# Tuning a minibinder against an archaeal UBA domain-containing protein

The landmark of this site is a tyrosine on one of the target's helices, which offers both a ring to lean on and a hydroxyl for hydrogen bonding. The target is an archaeal UBA domain-containing protein, and the binder is a 94-residue helical miniprotein. All structures and outcomes here are computed, not measured, so real binding may differ.

Target sequence: MLQKKILEIVENQIRENNPKETKETLIRLRNLGYNRQDALQKIGTVVEEEIYDVLKHKEKFNKERFIRKLFTLK

Starting binder: MSEKIKNLRKRAENLSDSTRRERILEILDEVEEIGDDEVADKMEELFDKFPDDASALVLADAIVGLSPEEIREAKESMDDDLRELFEEVLDEID

That tyrosine is target Y52, surrounded at the start by binder R23, V58, L59, D61 and A62. Next to it, target I51 and L55 form a greasy strip flanked by the charges of E48, K56 and K58. The target's N-terminal stretch, including M1, L2 and K5, meets binder D53 and helix 6. Every substitution below is in the binder, and each round is compared with the parent, the best design up to that point.

## Round 1: L57I

With L57I, the binder is expected to bind about as tightly as before. Position 57 lies in helix 4, and neither leucine nor its isomer keeps a lasting contact with the target, which probably explains the indifference. Binder A62 picks up target K56, but the parent stays.

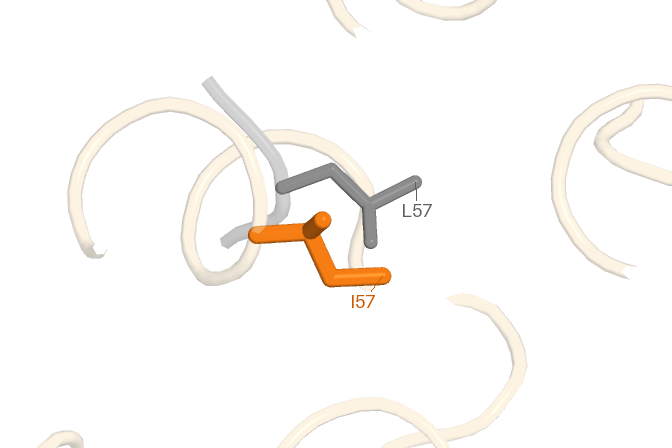
L57I, with no target residue near enough to draw; close-ups show old side chains in gray, new ones in orange and target residues in blue. Throughout, dashed lines are the polar contacts of just the one model drawn; the text counts only contacts that most of the models share.

## Round 2: D61E/E70D

With D61E/E70D in place, predicted binding is again about the same. In helix 4, the longer E61 keeps the hydrogen bond to target Y52 and the salt bridge to K56, though it now rests against the lysine instead of the ring. In helix 5, the shorter D70 still pairs with target K58. Flexible lysines can presumably follow either acid. The parent is unchanged.

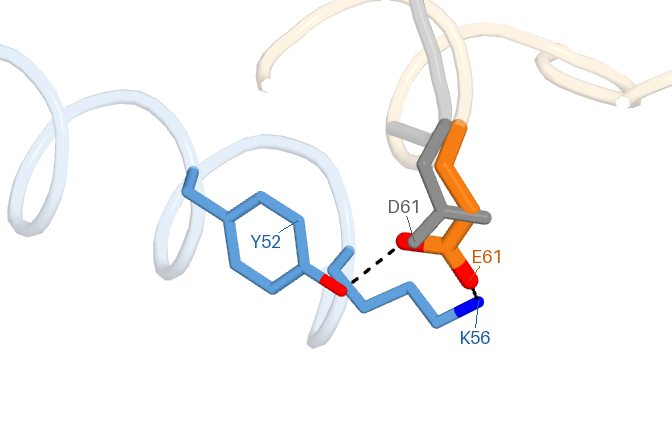
D61E beside target Y52 and K56.

## Round 3: A54R/A56T

Once A54R/A56T is made, binding is expected to fall far below the parent's, and the model cannot place the binder reliably. These helix 4 alanines only graze target Q3 and L2, respectively. Larger side chains may crowd the target's N-terminus, and threonine is also a poor helix former. Either could be responsible, and both are dropped.

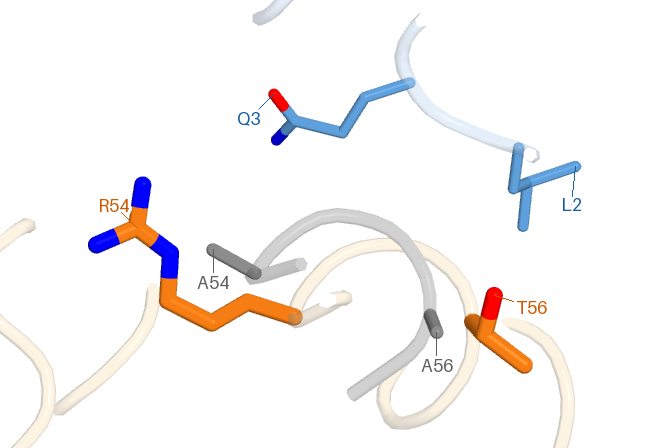
A54R and A56T near target L2 and Q3.

## Round 4: A56G/L66N

With A56G/L66N, the binder is expected to hold about as well as the parent. G56 brushes target L2 just as alanine does. In the loop after helix 4, N66 keeps leucine's contact with target L55 and adds hydrogen bonds to that residue's backbone and to K58. These bring no net gain, perhaps because they merely replace bonds to water. The parent stands.

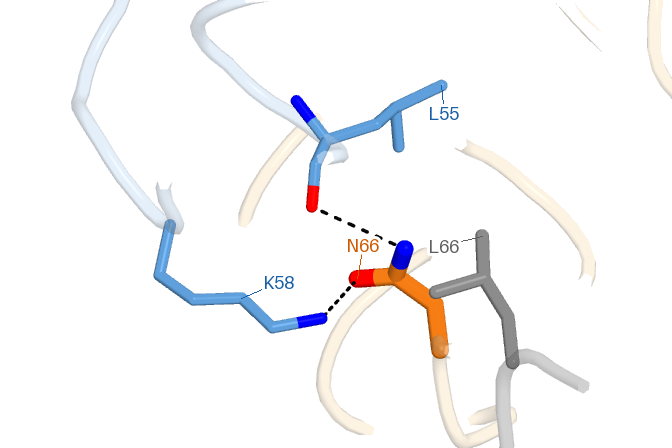
L66N with target L55 and K58.

## Round 5: G65R/A74I/E92K

With G65R/A74I/E92K in place, the model predicts better binding. In helix 5, A74 hardly reaches target V54 and L55, whereas I74 settles against L55, a natural hydrophobic match. Loop residue R65 only skims target K58, where glycine has no lasting contact. In helix 6, K92 still lies against target M1 and L2 but gives up glutamate's hydrogen bonds to their backbone, and binder E88 loses its salt bridge to target K5.

The added packing is an appealing explanation, but no substitution is tested alone. All three go into the new parent.

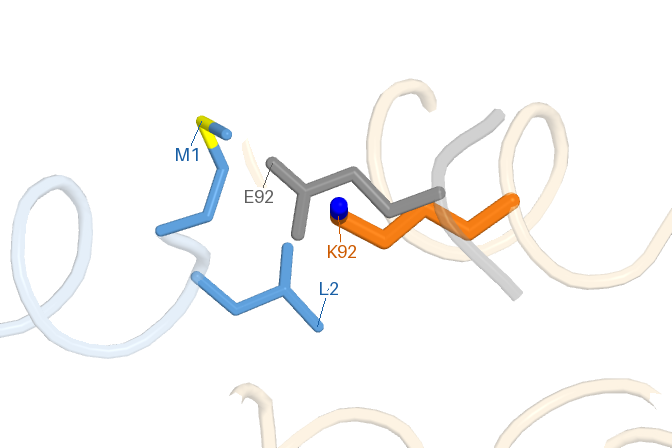
E92K next to target M1 and L2.

## Round 6: D17Y/A62I/L85M

For D17Y/A62I/L85M, expected binding drops steeply, and no dependable complex emerges. In the parent, loop residue D17 grazes target Q3, A62 in helix 4 nestles against target Y52, L55 and K56, and L85 in helix 6 covers target K5, I6 and I9. Reshaping two well-fitted positions at once may be too much, though the culprit is unclear. None is kept.

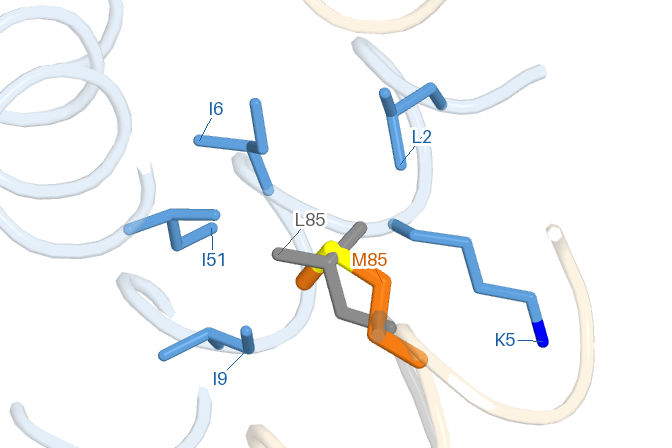
L85M among target L2, K5, I6, I9 and I51.

## Round 7: D53S/D61S/A62I

With D53S/D61S/A62I, the binder is expected to bind less tightly. Loop residue D53 hydrogen bonds to the backbone of target L2, while S53 scarcely reaches it. S61 loses both the hydrogen bond to target Y52 and the salt bridge to K56. I62 retains alanine's partners, so it can be accommodated here, and the missing carboxylates are the likelier cost. The parent remains.

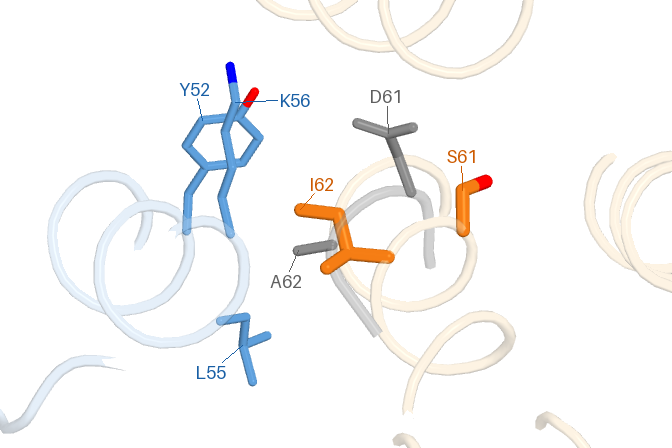
D61S and A62I facing target Y52, L55 and K56.

## Round 8: S55E

With S55E alone, predicted binding is worse. S55 in helix 4 touches target L2 and hydrogen bonds to E48. Glutamate keeps the L2 contact but loses the bond, and binder R20 stops resting against E48. A small hydroxyl donor has become a larger acid beside another acid, which probably accounts for the loss. Serine stays.

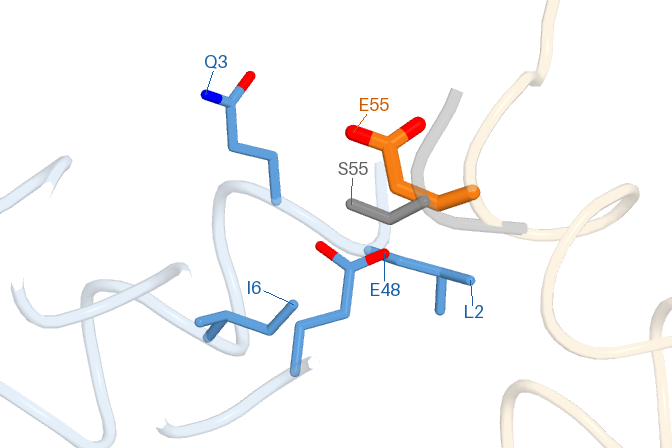
S55E with target L2, Q3, I6 and E48.

## Round 9: S55N/I63V/I74Y

Once S55N/I63V/I74Y is introduced, binding is expected to decline sharply from the parent's. N55 touches target E48 without serine's hydrogen bond, and V63 in helix 4 draws back from target L55. Y74 spreads over target V54, L55 and K58 and hydrogen bonds to the backbone of V54 and E59. Meanwhile, binder D61 loses its hold on target Y52. New contacts at the rim apparently cannot offset losses near the center, and the variant is discarded.

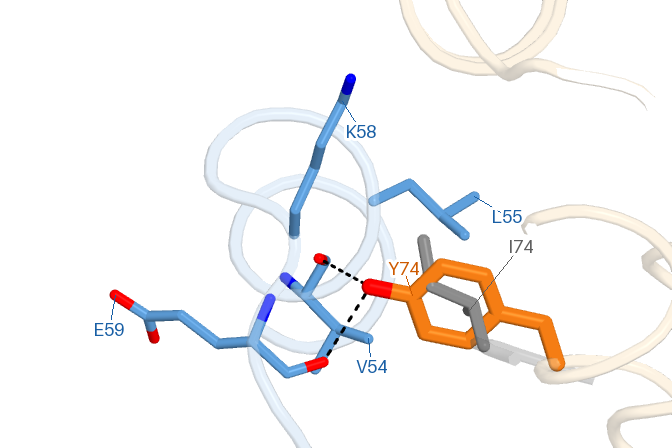
I74Y alongside target V54, L55, K58 and E59.

## Round 10: D53M

With D53M, the binder is expected to bind far more weakly, and its placement becomes uncertain. Aspartate's hydrogen bond goes to the backbone of target L2, right where a helix begins. Short acids are well suited to capping the exposed amides at such a spot. Methionine cannot do that job, the likely reason this single change is so costly. D53 is retained.

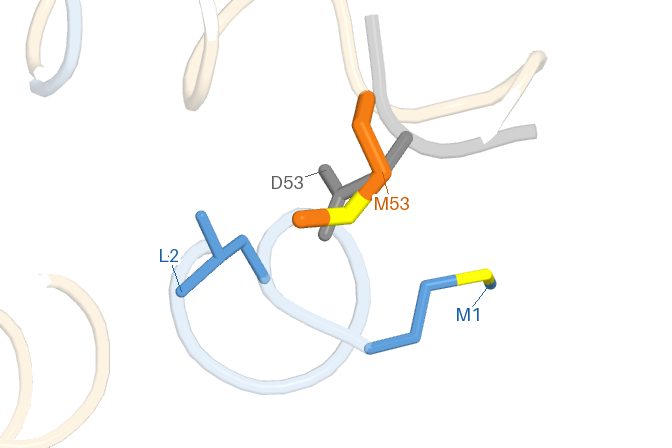
D53M at target M1 and L2.

## Round 11: L82F/K92Q

With L82F/K92Q in place, the prediction is for poorer binding. In helix 6, F82 keeps leucine's contacts with target I51 and F61 and extends to V47 and F66. Q92 holds target L2 but lets go of M1. Binder D53 and A56 also slip off target L2, and D61 no longer leans on Y52. The bigger ring may be shifting the binder, although Q92 could contribute. Neither is adopted.

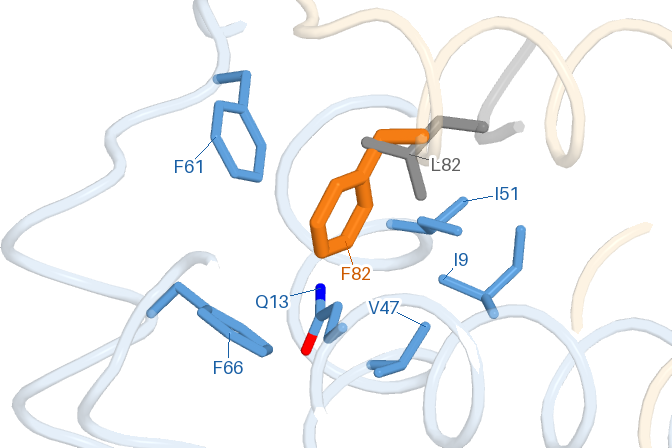
L82F among target I9, Q13, V47, I51, F61 and F66.

## Round 12: D53E/M78N/E88D

For D53E/M78N/E88D, expected binding lands far below the parent's, with no trustworthy binding mode. E53 preserves the charge but may be too long to cap the backbone at target L2. N78 puts a polar loop residue near hydrophobic target I51 and V54, and D88 shortens a helix 6 side chain that touches target L2. Their effects cannot be separated, and the parent carries on.

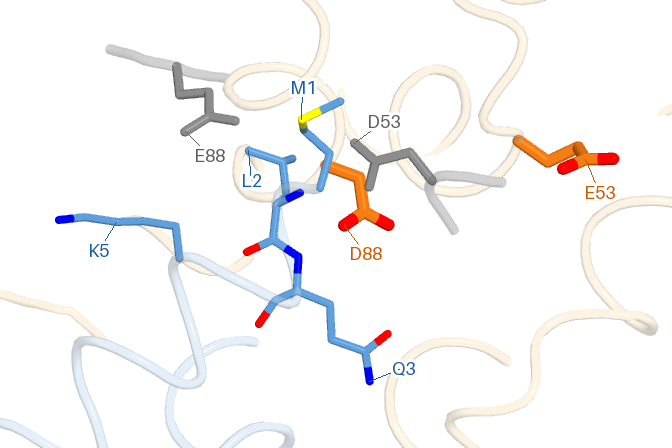
D53E and E88D, overlaid on the parent's pose, with target M1, L2, Q3 and K5.

## Round 13: M78L

With M78L, the binder is expected to bind more tightly. Methionine in this loop only skims target I51 and V54, whereas leucine sits firmly on I51, a contact that binder L82 gives up. The branched, less flexible side chain probably fits this hydrophobic spot better. Here the credit belongs to one substitution, and it joins the parent.

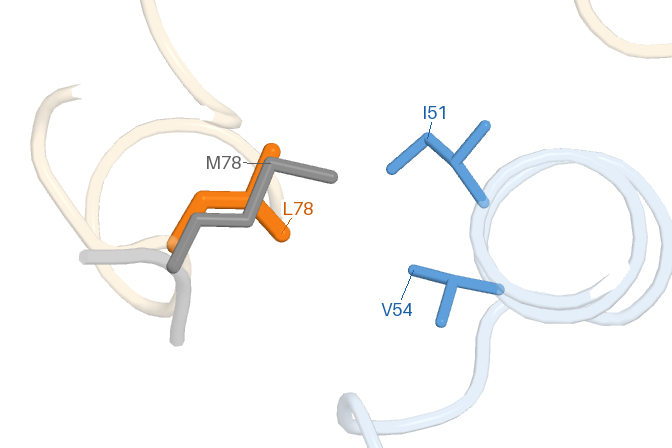
M78L beside target I51 and V54.

## Round 14: R20L/A56Y/L66E

With R20L/A56Y/L66E in place, predicted binding is much worse, and the model finds no convincing arrangement. L20 in helix 2 cannot make arginine's salt bridge to target E48. Y56 puts a large ring where alanine already meets target L2, and E66 replaces a leucine resting on target K58. Lost charge pairing and crowding are both plausible causes. All three are set aside.

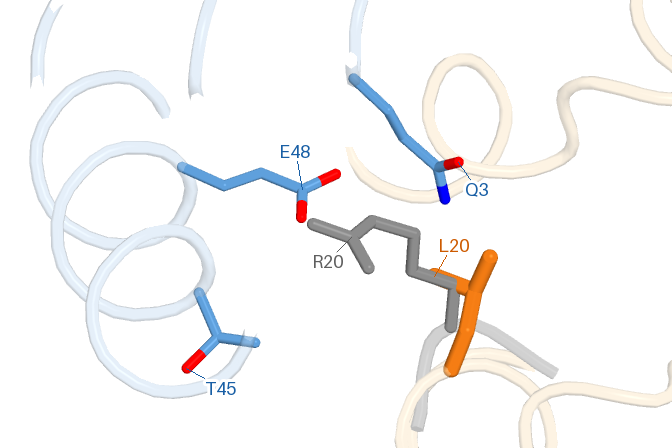
R20L near target Q3, T45 and E48.

## Round 15: L59Y

Once L59Y is made, binding is expected to decrease relative to the parent. L59 in helix 4 touches target Y52. Tyrosine also reaches target L2, E48, I51 and L55 and hydrogen bonds to the E48 backbone. However, binder D53 loses target M1, A56 loses L2, and L78 loses I51. The ring seems to win its contacts by displacing its neighbors, so leucine stays.

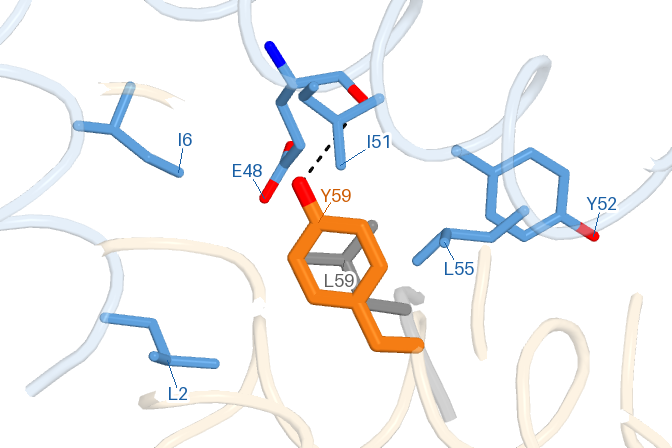
L59Y surrounded by target L2, I6, E48, I51, Y52 and L55.

## Round 16: E88Q/K92A

With E88Q/K92A, the binder is expected to bind far less tightly. Q88 keeps its contact with target L2 and adds K5, but A92 loses lysine's packing against L2 and only just reaches M1. Uncovering L2 may matter, though these modest contact changes do not fully explain so large a drop. The parent is kept.

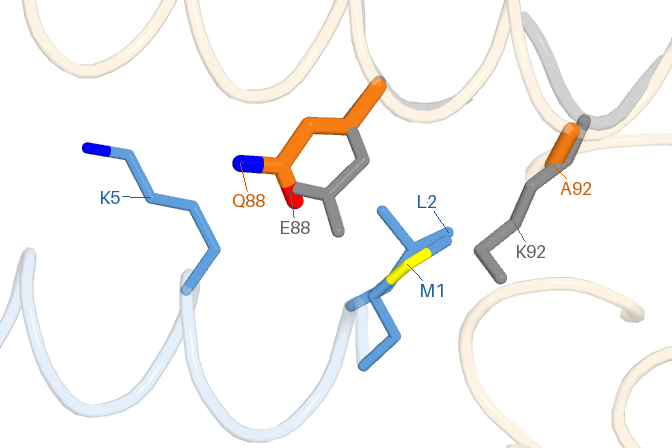
E88Q and K92A with target M1, L2 and K5.

## Round 17: V58I/K92E

With V58I/K92E in place, the model predicts much weaker binding. I58 in helix 4 still meets target Y52, and E92 still meets target L2, but binder D53 no longer nestles against target M1 and L2. Undoing E92K hints that lysine contributes to the gain in round 5, yet the bulkier I58 could also be responsible. Neither is carried forward.

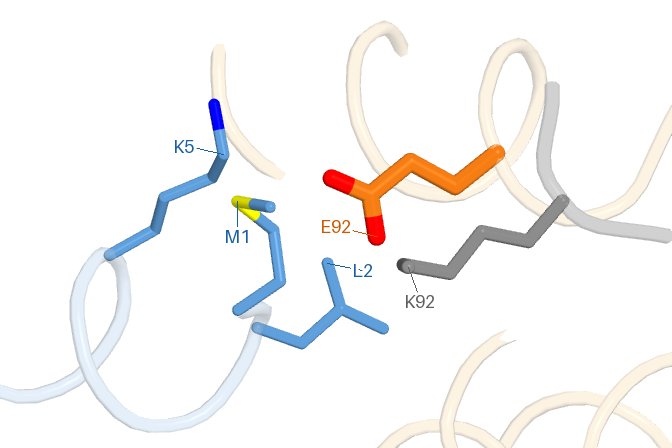
K92E beside target M1, L2 and K5.

## Round 18: V58A

For V58A, binding is expected to slip below the parent's. Valine lies against the ring of target Y52, while alanine only grazes Y52 and E48. Binder L59 gains target I51, but D53 loses its packing with target L2. Removing hydrophobic cover from the tyrosine is the simplest explanation, and valine remains.

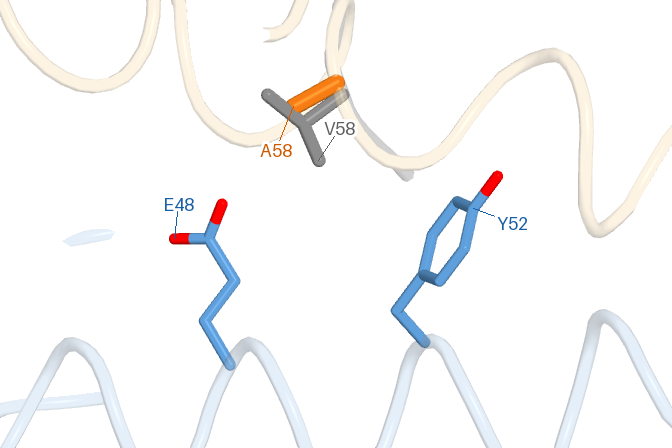
V58A facing target E48 and Y52.

## Round 19: I63A/E88A

With I63A/E88A, the binder is expected to bind more tightly. A63 largely withdraws from target L55, and A88 touches target K5 where glutamate touches L2. Binder L59 gains target E48 and I51, while L85 trades target K5 for I51. Trimming may let the helices settle closer, and alanine favors helical structure, but the two effects are not separated. Both substitutions are kept.

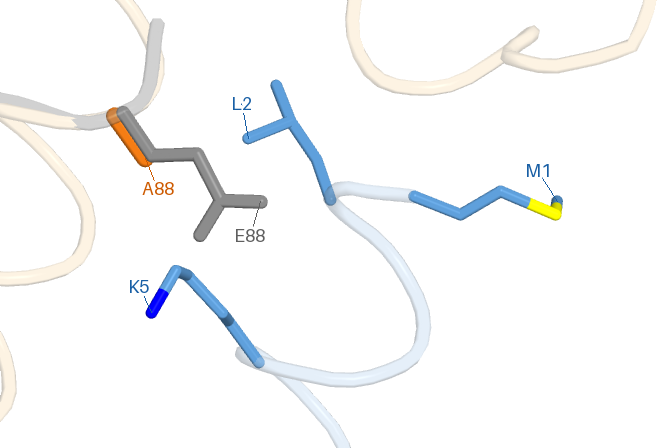
E88A with target M1, L2 and K5.

## The resulting design

The best design overall carries I63A/G65R/A74I/M78L/E88A/K92, the last arising from E92K. It is predicted to bind far better than the starting design, with a confidently modelled interface.

Final binder: MSEKIKNLRKRAENLSDSTRRERILEILDEVEEIGDDEVADKMEELFDKFPDDASALVLADAAVRLSPEEIREIKESLDDDLRELFEAVLDKID

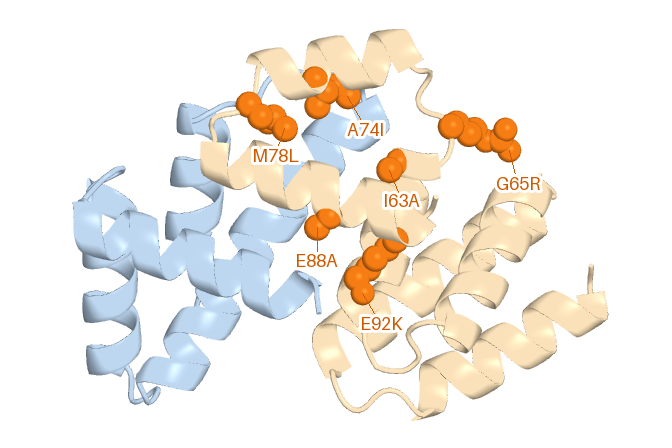
The final complex, with the target in pale blue, the binder in pale orange and side chains that differ from the start as orange spheres.

## What this target wants

The predictions favor medium-sized aliphatic side chains over the target's hydrophobic surface. Binder V58 and L59, with the small A62, cover target Y52. Binder L59, L78 and L85 meet target I51, with L85 also covering I6 and I9, while I74 and F86 meet target L55. Single substitutions support valine at 58 and leucine at 59 and 78.

Around that core, the model prefers precisely placed polar groups. Binder D53 bonds to the backbone of target L2, and S55 donates a hydrogen bond to target E48, which also pairs with binder R20. Acids at binder 61 and 70 face target K56 and K58, and their length appears less critical. Lysine at 92, lying against target L2, and alanines at 63 and 88 are favored too, though only on evidence from combined substitutions.

The predictions argue against replacing D53 or S55, enlarging A56, or shrinking V58. They also discourage adding aromatic bulk just to gain contacts: Y59, Y74 and F82 each touch more of the target, yet each appears in a design predicted to bind worse.